The target was the ribonuclease P protein component from the Microgenomates group.

Target sequence: MLPRCHRLPSFDTRQVLRAGKRITDNNMQLIYQPAHVSGNRFAFVVGTRVDKRATVRNRVRRLLRESVQHSIPSLIGSWDVVVIAKKPFIGQNQKDVEQEIRDMFIRGKLVSPISGTL

Starting nanobody, numbered sequentially along the chain: QVQLVETGGGLVQPGGSLRLSCTASGFTSDDYVSNWVRQAPGKGLEWLSGIYDDDGTTYYADSVKGRFTISRDNAKNTLYLQMNSLQPDDTAVYFCAKVRLYYSGGGYYYSTKIYWGQGTQVTVSS

Modelled complex:
């Protein structure tokens, strides 16, 4: 679970969904904008279109949350971010999802390629 | 072939300012991220700031946010770091560095190759 300082409240989630920049791949969509507060805040959306079984959706939500948590030290700036799952991540483990999250963060310019490797 | 050369280092008193320059040659595209990195005596490398060559988006480490400003002049192929409110613990060798971004196979990658300048010494002492 993310610390409270990294959880995006419902009101701010709606603002990101309305006005944020969008990047999409096969498995997920990243919607993000500059935060009004210092730090990076996240919401995870895993709807029934991903899978109607709660156990599958809970697995997907956990994979996303843990992947983002591992990426937080590499983030540059202050962002409000919504991560939307599109598929149930069948055949993907934590490492696969984490790499996809990092690739999306690089595409969105939320991480510097150098800062994570020093 | 490619070269990065830092200038503008020197001795400055606490509270003072310096502007570092990094002149790039041989880089023929804008798919790089340009960076400032420092190494204090006896310490490892510390990333300070980055700027995306394509659209100018800038980023800062928390340790320098509000005091340092990264910028570039595309006409001169020069990256700048304006450093204000300098303190003794800012004493370090300052490097510019470039790393390329690639899109391949449905994912985003950065090169493991980092191009480095030679560094310029900044010393903050009373």

All structures and binding effects described here were predicted by computer rather than measured in a laboratory.

In this binder, p.Asp55Tyr was predicted to reduce binding. The binder's Asp55, in CDR2, had rested against target Lys109 and formed a salt bridge with it. Tyrosine removed the negative charge and added bulk, so loss of that pairing was a plausible cause. The variant could not be placed reliably on the target, however, which left its new contacts unknown. The starting design remained the current lead.

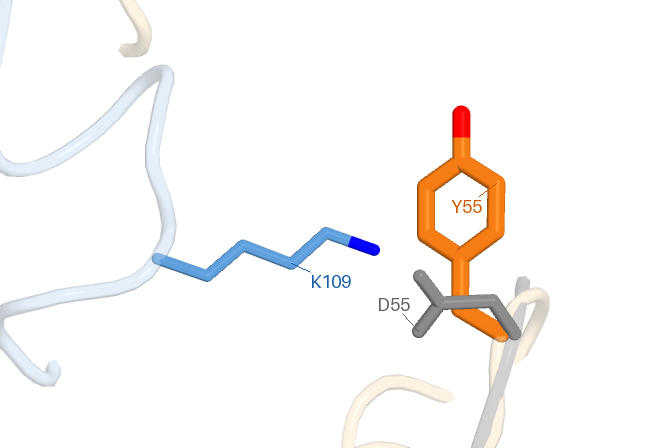
Close-up of p.Asp55Tyr near target Lys109, with the variant laid onto the earlier design's pose, the old side chain in gray, the new one in orange and the target in blue. Here and below, any dashes link polar atoms that lie close in one sampled model; the text goes by what most predictions agree on, which may be fewer bonds.

Against the target, the p.Gly107Arg candidate was predicted to perform far better than the current lead. The binder's Gly107, in CDR3, had only grazed target Asp103. Arginine lay along the target's helical residues Gln99, Glu100 and Asp103, and formed salt bridges with its Asp25 and Glu100. A long, positive side chain apparently suited this acidic patch. Elsewhere, binder Asp62 gained contacts with target Gly77 and Ser78, while the losses included the salt bridge from binder Asp54 to target Lys109. This candidate became the current lead.

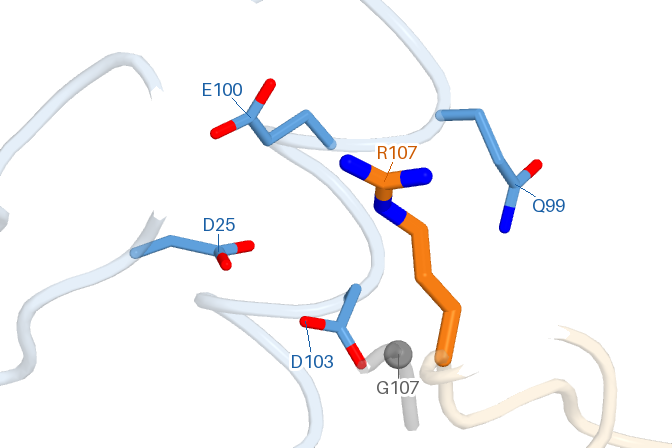
Close-up of p.Gly107Arg with target Asp25, Gln99, Glu100 and Asp103.

Per the model, p.Tyr110His probably lowered affinity for the target sharply. The binder's Tyr110, in CDR3, had sat against target Ile106 and Pro113, and histidine touched the same residues, so the contacts alone did not explain the drop. One inference was that a smaller, more polar ring covered this hydrophobic surface less well. The mutation was discarded.

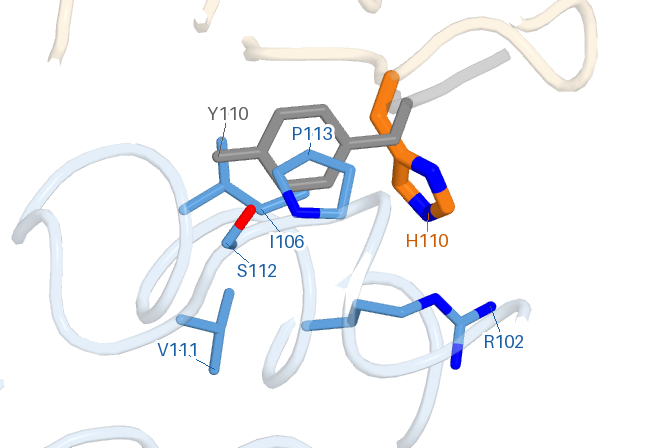
Close-up of p.Tyr110His with target Arg102, Ile106, Val111, Ser112 and Pro113.

In this binder, p.Tyr59Leu boosted predicted binding. Both the old tyrosine and the new leucine at this CDR2 position leaned on target Ile76, and a compact aliphatic side chain may have fitted that isoleucine more comfortably. The benefit could also have been indirect, since binder Asp55 gained a salt bridge, and binder Thr57 a hydrogen bond, to target Lys109. Meanwhile, the binder's Asp62 contacts disappeared, as did the bridge from its Arg107 to target Asp25. The current lead now carried p.Tyr59Leu + p.Gly107Arg.

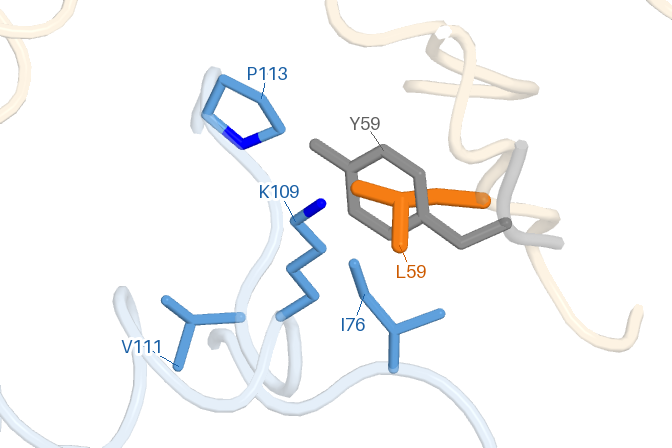
Close-up of p.Tyr59Leu with target Ile76, Lys109, Val111 and Pro113.

The p.Tyr52Ser candidate was computed to perform far worse against the target than the current lead. The binder's Tyr52, in CDR2, had lain against target Lys109. Serine still touched that lysine, but presumably could not replace a broad ring alongside its long hydrocarbon stem. Binder Thr57 also lost its hydrogen bond to the lysine, and binder Arg107 switched its salt bridge from target Glu100 to Asp103. Tyrosine was retained.

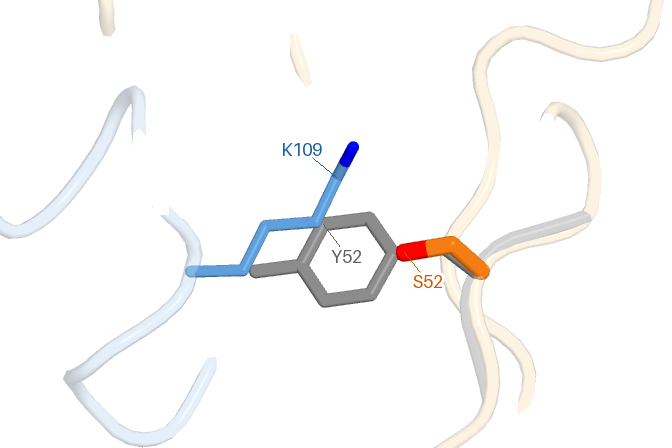
Close-up of p.Tyr52Ser near target Lys109, with the old binder laid onto the new pose.

According to the model, p.Arg107Ser probably lowered affinity. The binder's Arg107 had contacted target Glu100 and Asp103, pairing its charge with the glutamate. Serine kept only the contact with Asp103. Together with the earlier glycine, this suggested that the position needed reach and positive charge, although these candidates did not separate the two properties. Arginine stayed.

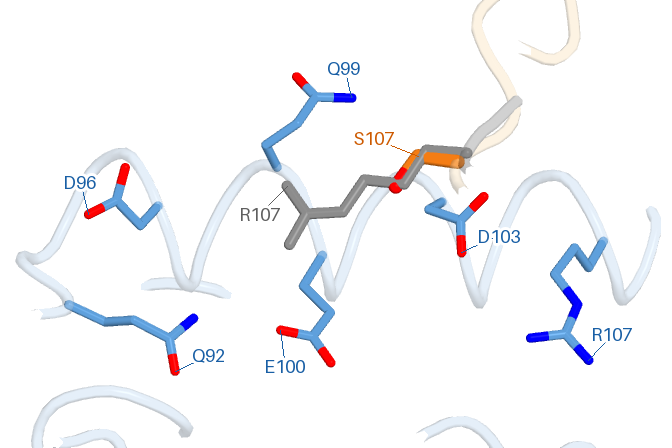
Close-up of binder p.Arg107Ser with target Gln92, Asp96, Gln99, Glu100, Asp103 and Arg107.

In this binder, p.Gly106Asp left predicted binding essentially unchanged. The binder's Gly106, in CDR3, had made a backbone hydrogen bond to the target's Arg107, whereas aspartate merely brushed target Asp103. New contacts from binder Arg107 to target Gln99 and from binder Trp116 to target Leu118 may have offset the loss. The mutation was not carried forward.

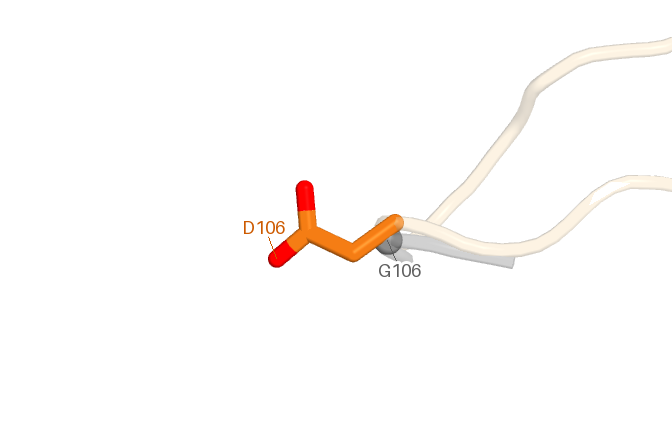
Close-up of p.Gly106Asp, with no target residue near enough to be drawn.

Against the target, the p.Tyr52Asp candidate was predicted to fare far worse than the current lead. Aspartate preserved the tyrosine's contact with target Lys109 and even added a salt bridge, while binder Thr57 again lost its hydrogen bond to that lysine. Since serine and aspartate were both very costly here, the likeliest reading was that the large aromatic side chain mattered more than a complementary charge. Crowding another acid near binder Asp54 and Asp55 may also have hurt. Tyr52 was kept.

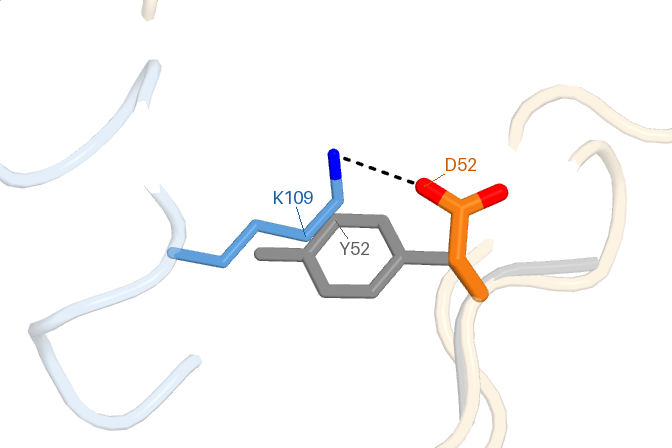
Close-up of p.Tyr52Asp near target Lys109, with the old binder laid onto the new pose.

Per the model, p.Thr57Arg probably weakened affinity for the target. The binder's Thr57, in CDR2, had touched target Lys109 and hydrogen-bonded to it. Arginine stayed in contact but put a positive charge beside the lysine's own, and the salt bridge from binder Asp55 was lost. Repulsion was the likely explanation: the residue that had suited the acidic helix met a basic partner here. The current lead did not change.

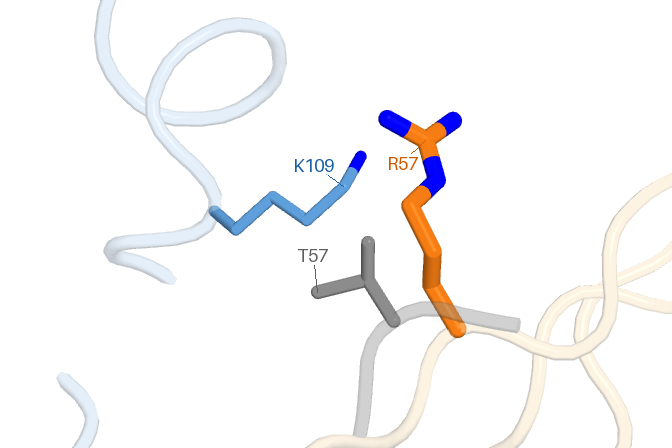
Close-up of p.Thr57Arg with target Lys109.

In this binder, p.Tyr109Trp made no clear difference to modelled binding. The binder's Tyr109, in CDR3, had rested on target Gln99, and tryptophan did likewise, so the larger ring seemed to find nothing more to grip. Binder Asp62 regained its contacts with target Gly77 and Ser78 without evident benefit. Tyrosine remained.

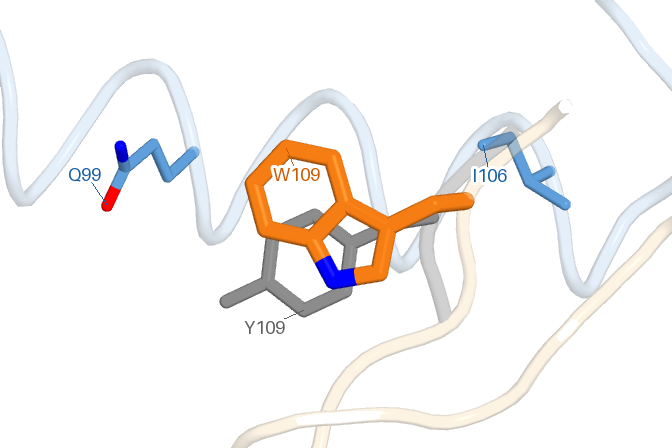
Close-up of p.Tyr109Trp with target Gln99 and Ile106.

The p.Ile114Val candidate was predicted to perform on par with the current lead. The binder's Ile114, in CDR3, had pressed against the target's identically numbered Ile114. Valine, shorter by one carbon, scarcely reached it, which suggested that this particular hydrophobic contact contributed little. The mutation was not adopted.

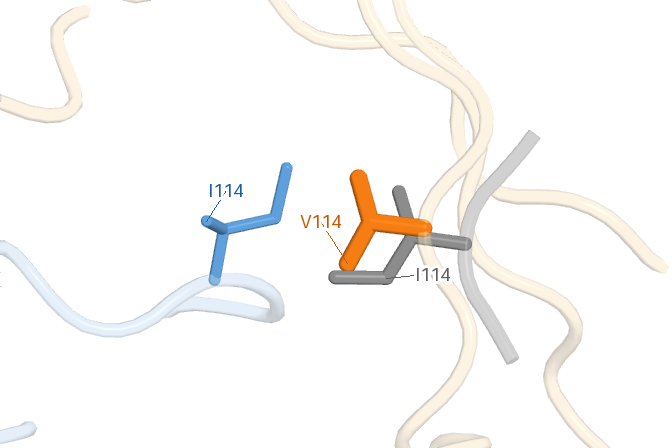
Close-up of binder p.Ile114Val with the target's Ile114.

By the model's estimate, p.Tyr110Lys probably lowered affinity. Where the binder's tyrosine had covered target Ile106 and Pro113, lysine held only Pro113, and the binder shifted on the target. Its framework residues Val37 and Trp47 gained contacts, but its Thr57, Val99 and Arg107 lost some of theirs. A flexible, charged chain appeared to be a poor substitute for a ring on this nonpolar patch, and the candidate was set aside.

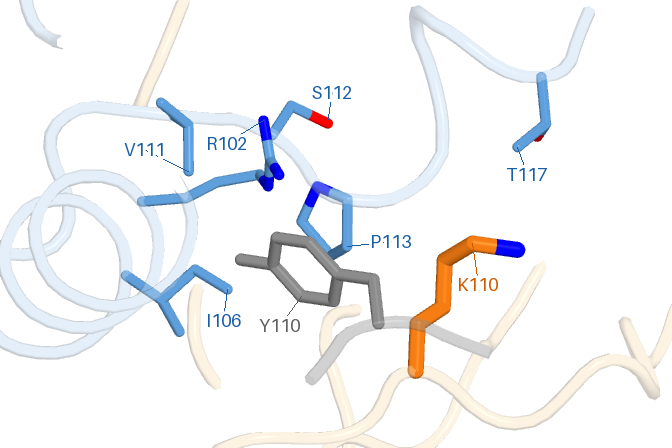
Close-up of p.Tyr110Lys with target Arg102, Ile106, Val111, Ser112, Pro113 and Thr117.

In this binder, p.Tyr110Asn was expected to reduce binding. The short, polar asparagine made only glancing contact with target Ile106 and Pro113, on which tyrosine had been seated. The binder again moved, with its Trp47 gaining contact with target Ile114 and Ser115 and its Val99 letting go of target Ile114. As with histidine and lysine, too little hydrophobic surface was a reasonable explanation. The current lead stood.

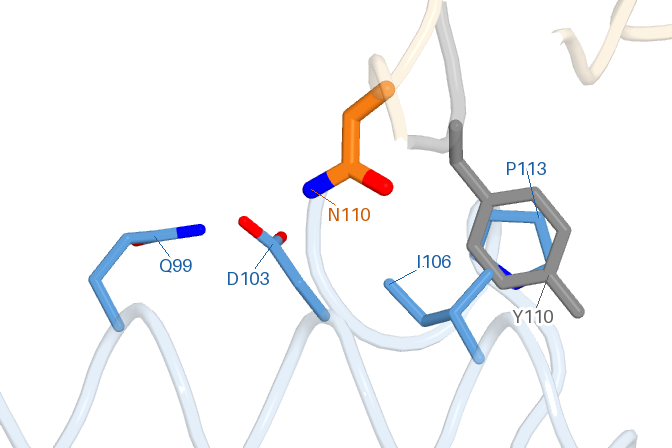
Close-up of p.Tyr110Asn with target Gln99, Asp103, Ile106 and Pro113, the old binder laid onto the new pose.

Against the target, the p.Tyr110Phe candidate was computed to perform better than the current lead. Phenylalanine kept the tyrosine's contacts with target Ile106 and Pro113 and extended them to Val111 and Ser112. Binder Trp47 gained a hydrogen bond to target Ser112 and contact with target Ile114, and binder Tyr52 hydrogen-bonded to the backbone of target Val111, although binder Thr57 lost its bond to target Lys109. Removing the hydroxyl probably let the ring settle more closely against the target's loop. A preference for a large, nonpolar ring fitted every residue tried at this position. The mutation joined the current lead.

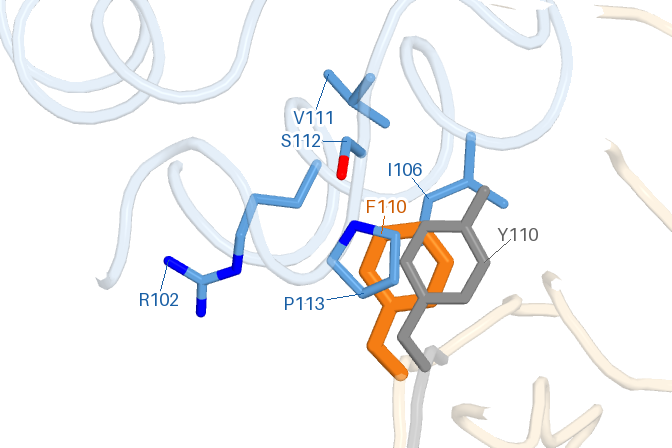
Close-up of p.Tyr110Phe with target Arg102, Ile106, Val111, Ser112 and Pro113.

Per the model, p.Ser104Glu probably did not alter affinity for the target. Neither serine nor glutamate at this CDR3 position made lasting contact with the target, so the added charge presumably had no partner to attract or repel. Serine was left in place.

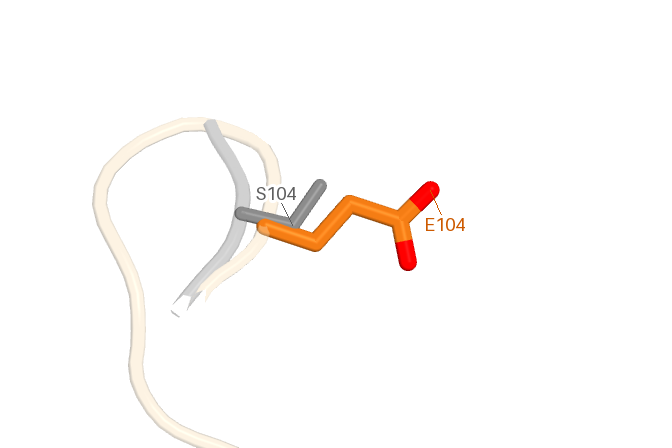
Close-up of p.Ser104Glu, with no target residue near enough to be drawn.

In the binder now carrying Phe110, p.Ile114Val again left predicted binding about the same. As before, the isoleucine's contact with target Ile114 dwindled to a light touch with valine. The same result in both backgrounds strengthened the inference that this position tolerated a small loss of bulk. Isoleucine was retained.

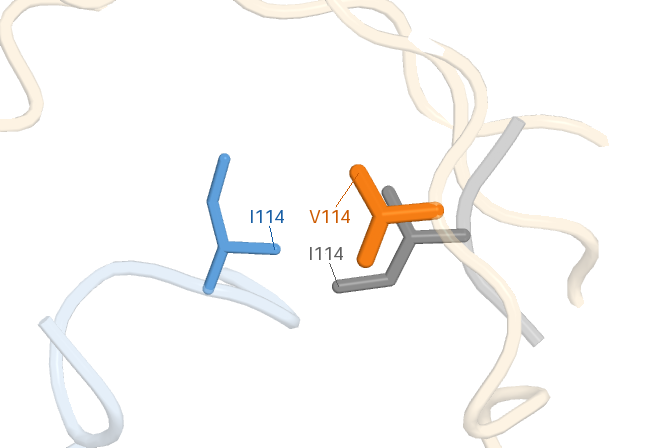
Close-up of binder p.Ile114Val beside target Ile114.

The best design overall carried p.Tyr59Leu + p.Gly107Arg + p.Tyr110Phe. It was predicted to bind far better than the starting nanobody, and its interface was modelled with moderate confidence.

Final sequence: QVQLVETGGGLVQPGGSLRLSCTASGFTSDDYVSNWVRQAPGKGLEWLSGIYDDDGTTLYADSVKGRFTISRDNAKNTLYLQMNSLQPDDTAVYFCAKVRLYYSGGRYYFSTKIYWGQGTQVTVSS

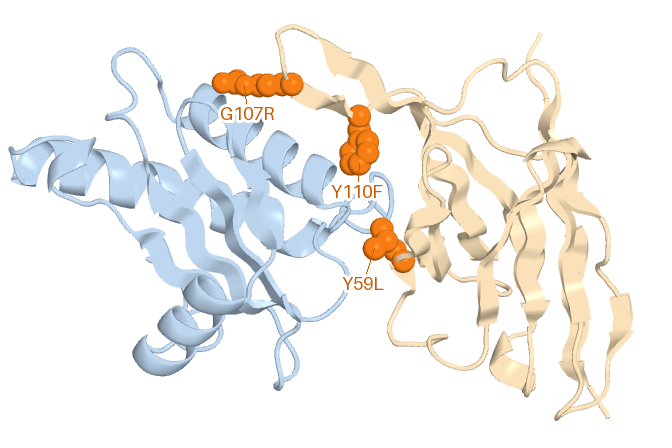
The whole final complex, with the target in pale blue, the binder in pale orange and the side chains of p.Tyr59Leu + p.Gly107Arg + p.Tyr110Phe as orange spheres.

For this target, the predictions favored a CDR3 with a long, positive side chain at position 107, facing target Glu100 and Asp103, and a nonpolar aromatic ring at position 110, covering target Ile106 and Val111 through Pro113. In CDR2, they favored leucine at 59 against target Ile76, and surrounded target Lys109 with a tyrosine ring at 52, an acid at 55 and a small, neutral, polar residue at 57. Binder Trp47 and Val99, among others, also lined the target's C-terminal loop, but their preferences were not tested.

The changes to avoid, according to the predictions, were small polar or acidic residues at binder position 52, tyrosine in place of the acid at 55, positive charge at 57, short neutral residues at 107, and polar or charged replacements for the ring at 110. The mutations tried at binder positions 104, 106, 109 and 114 made little difference to predicted binding.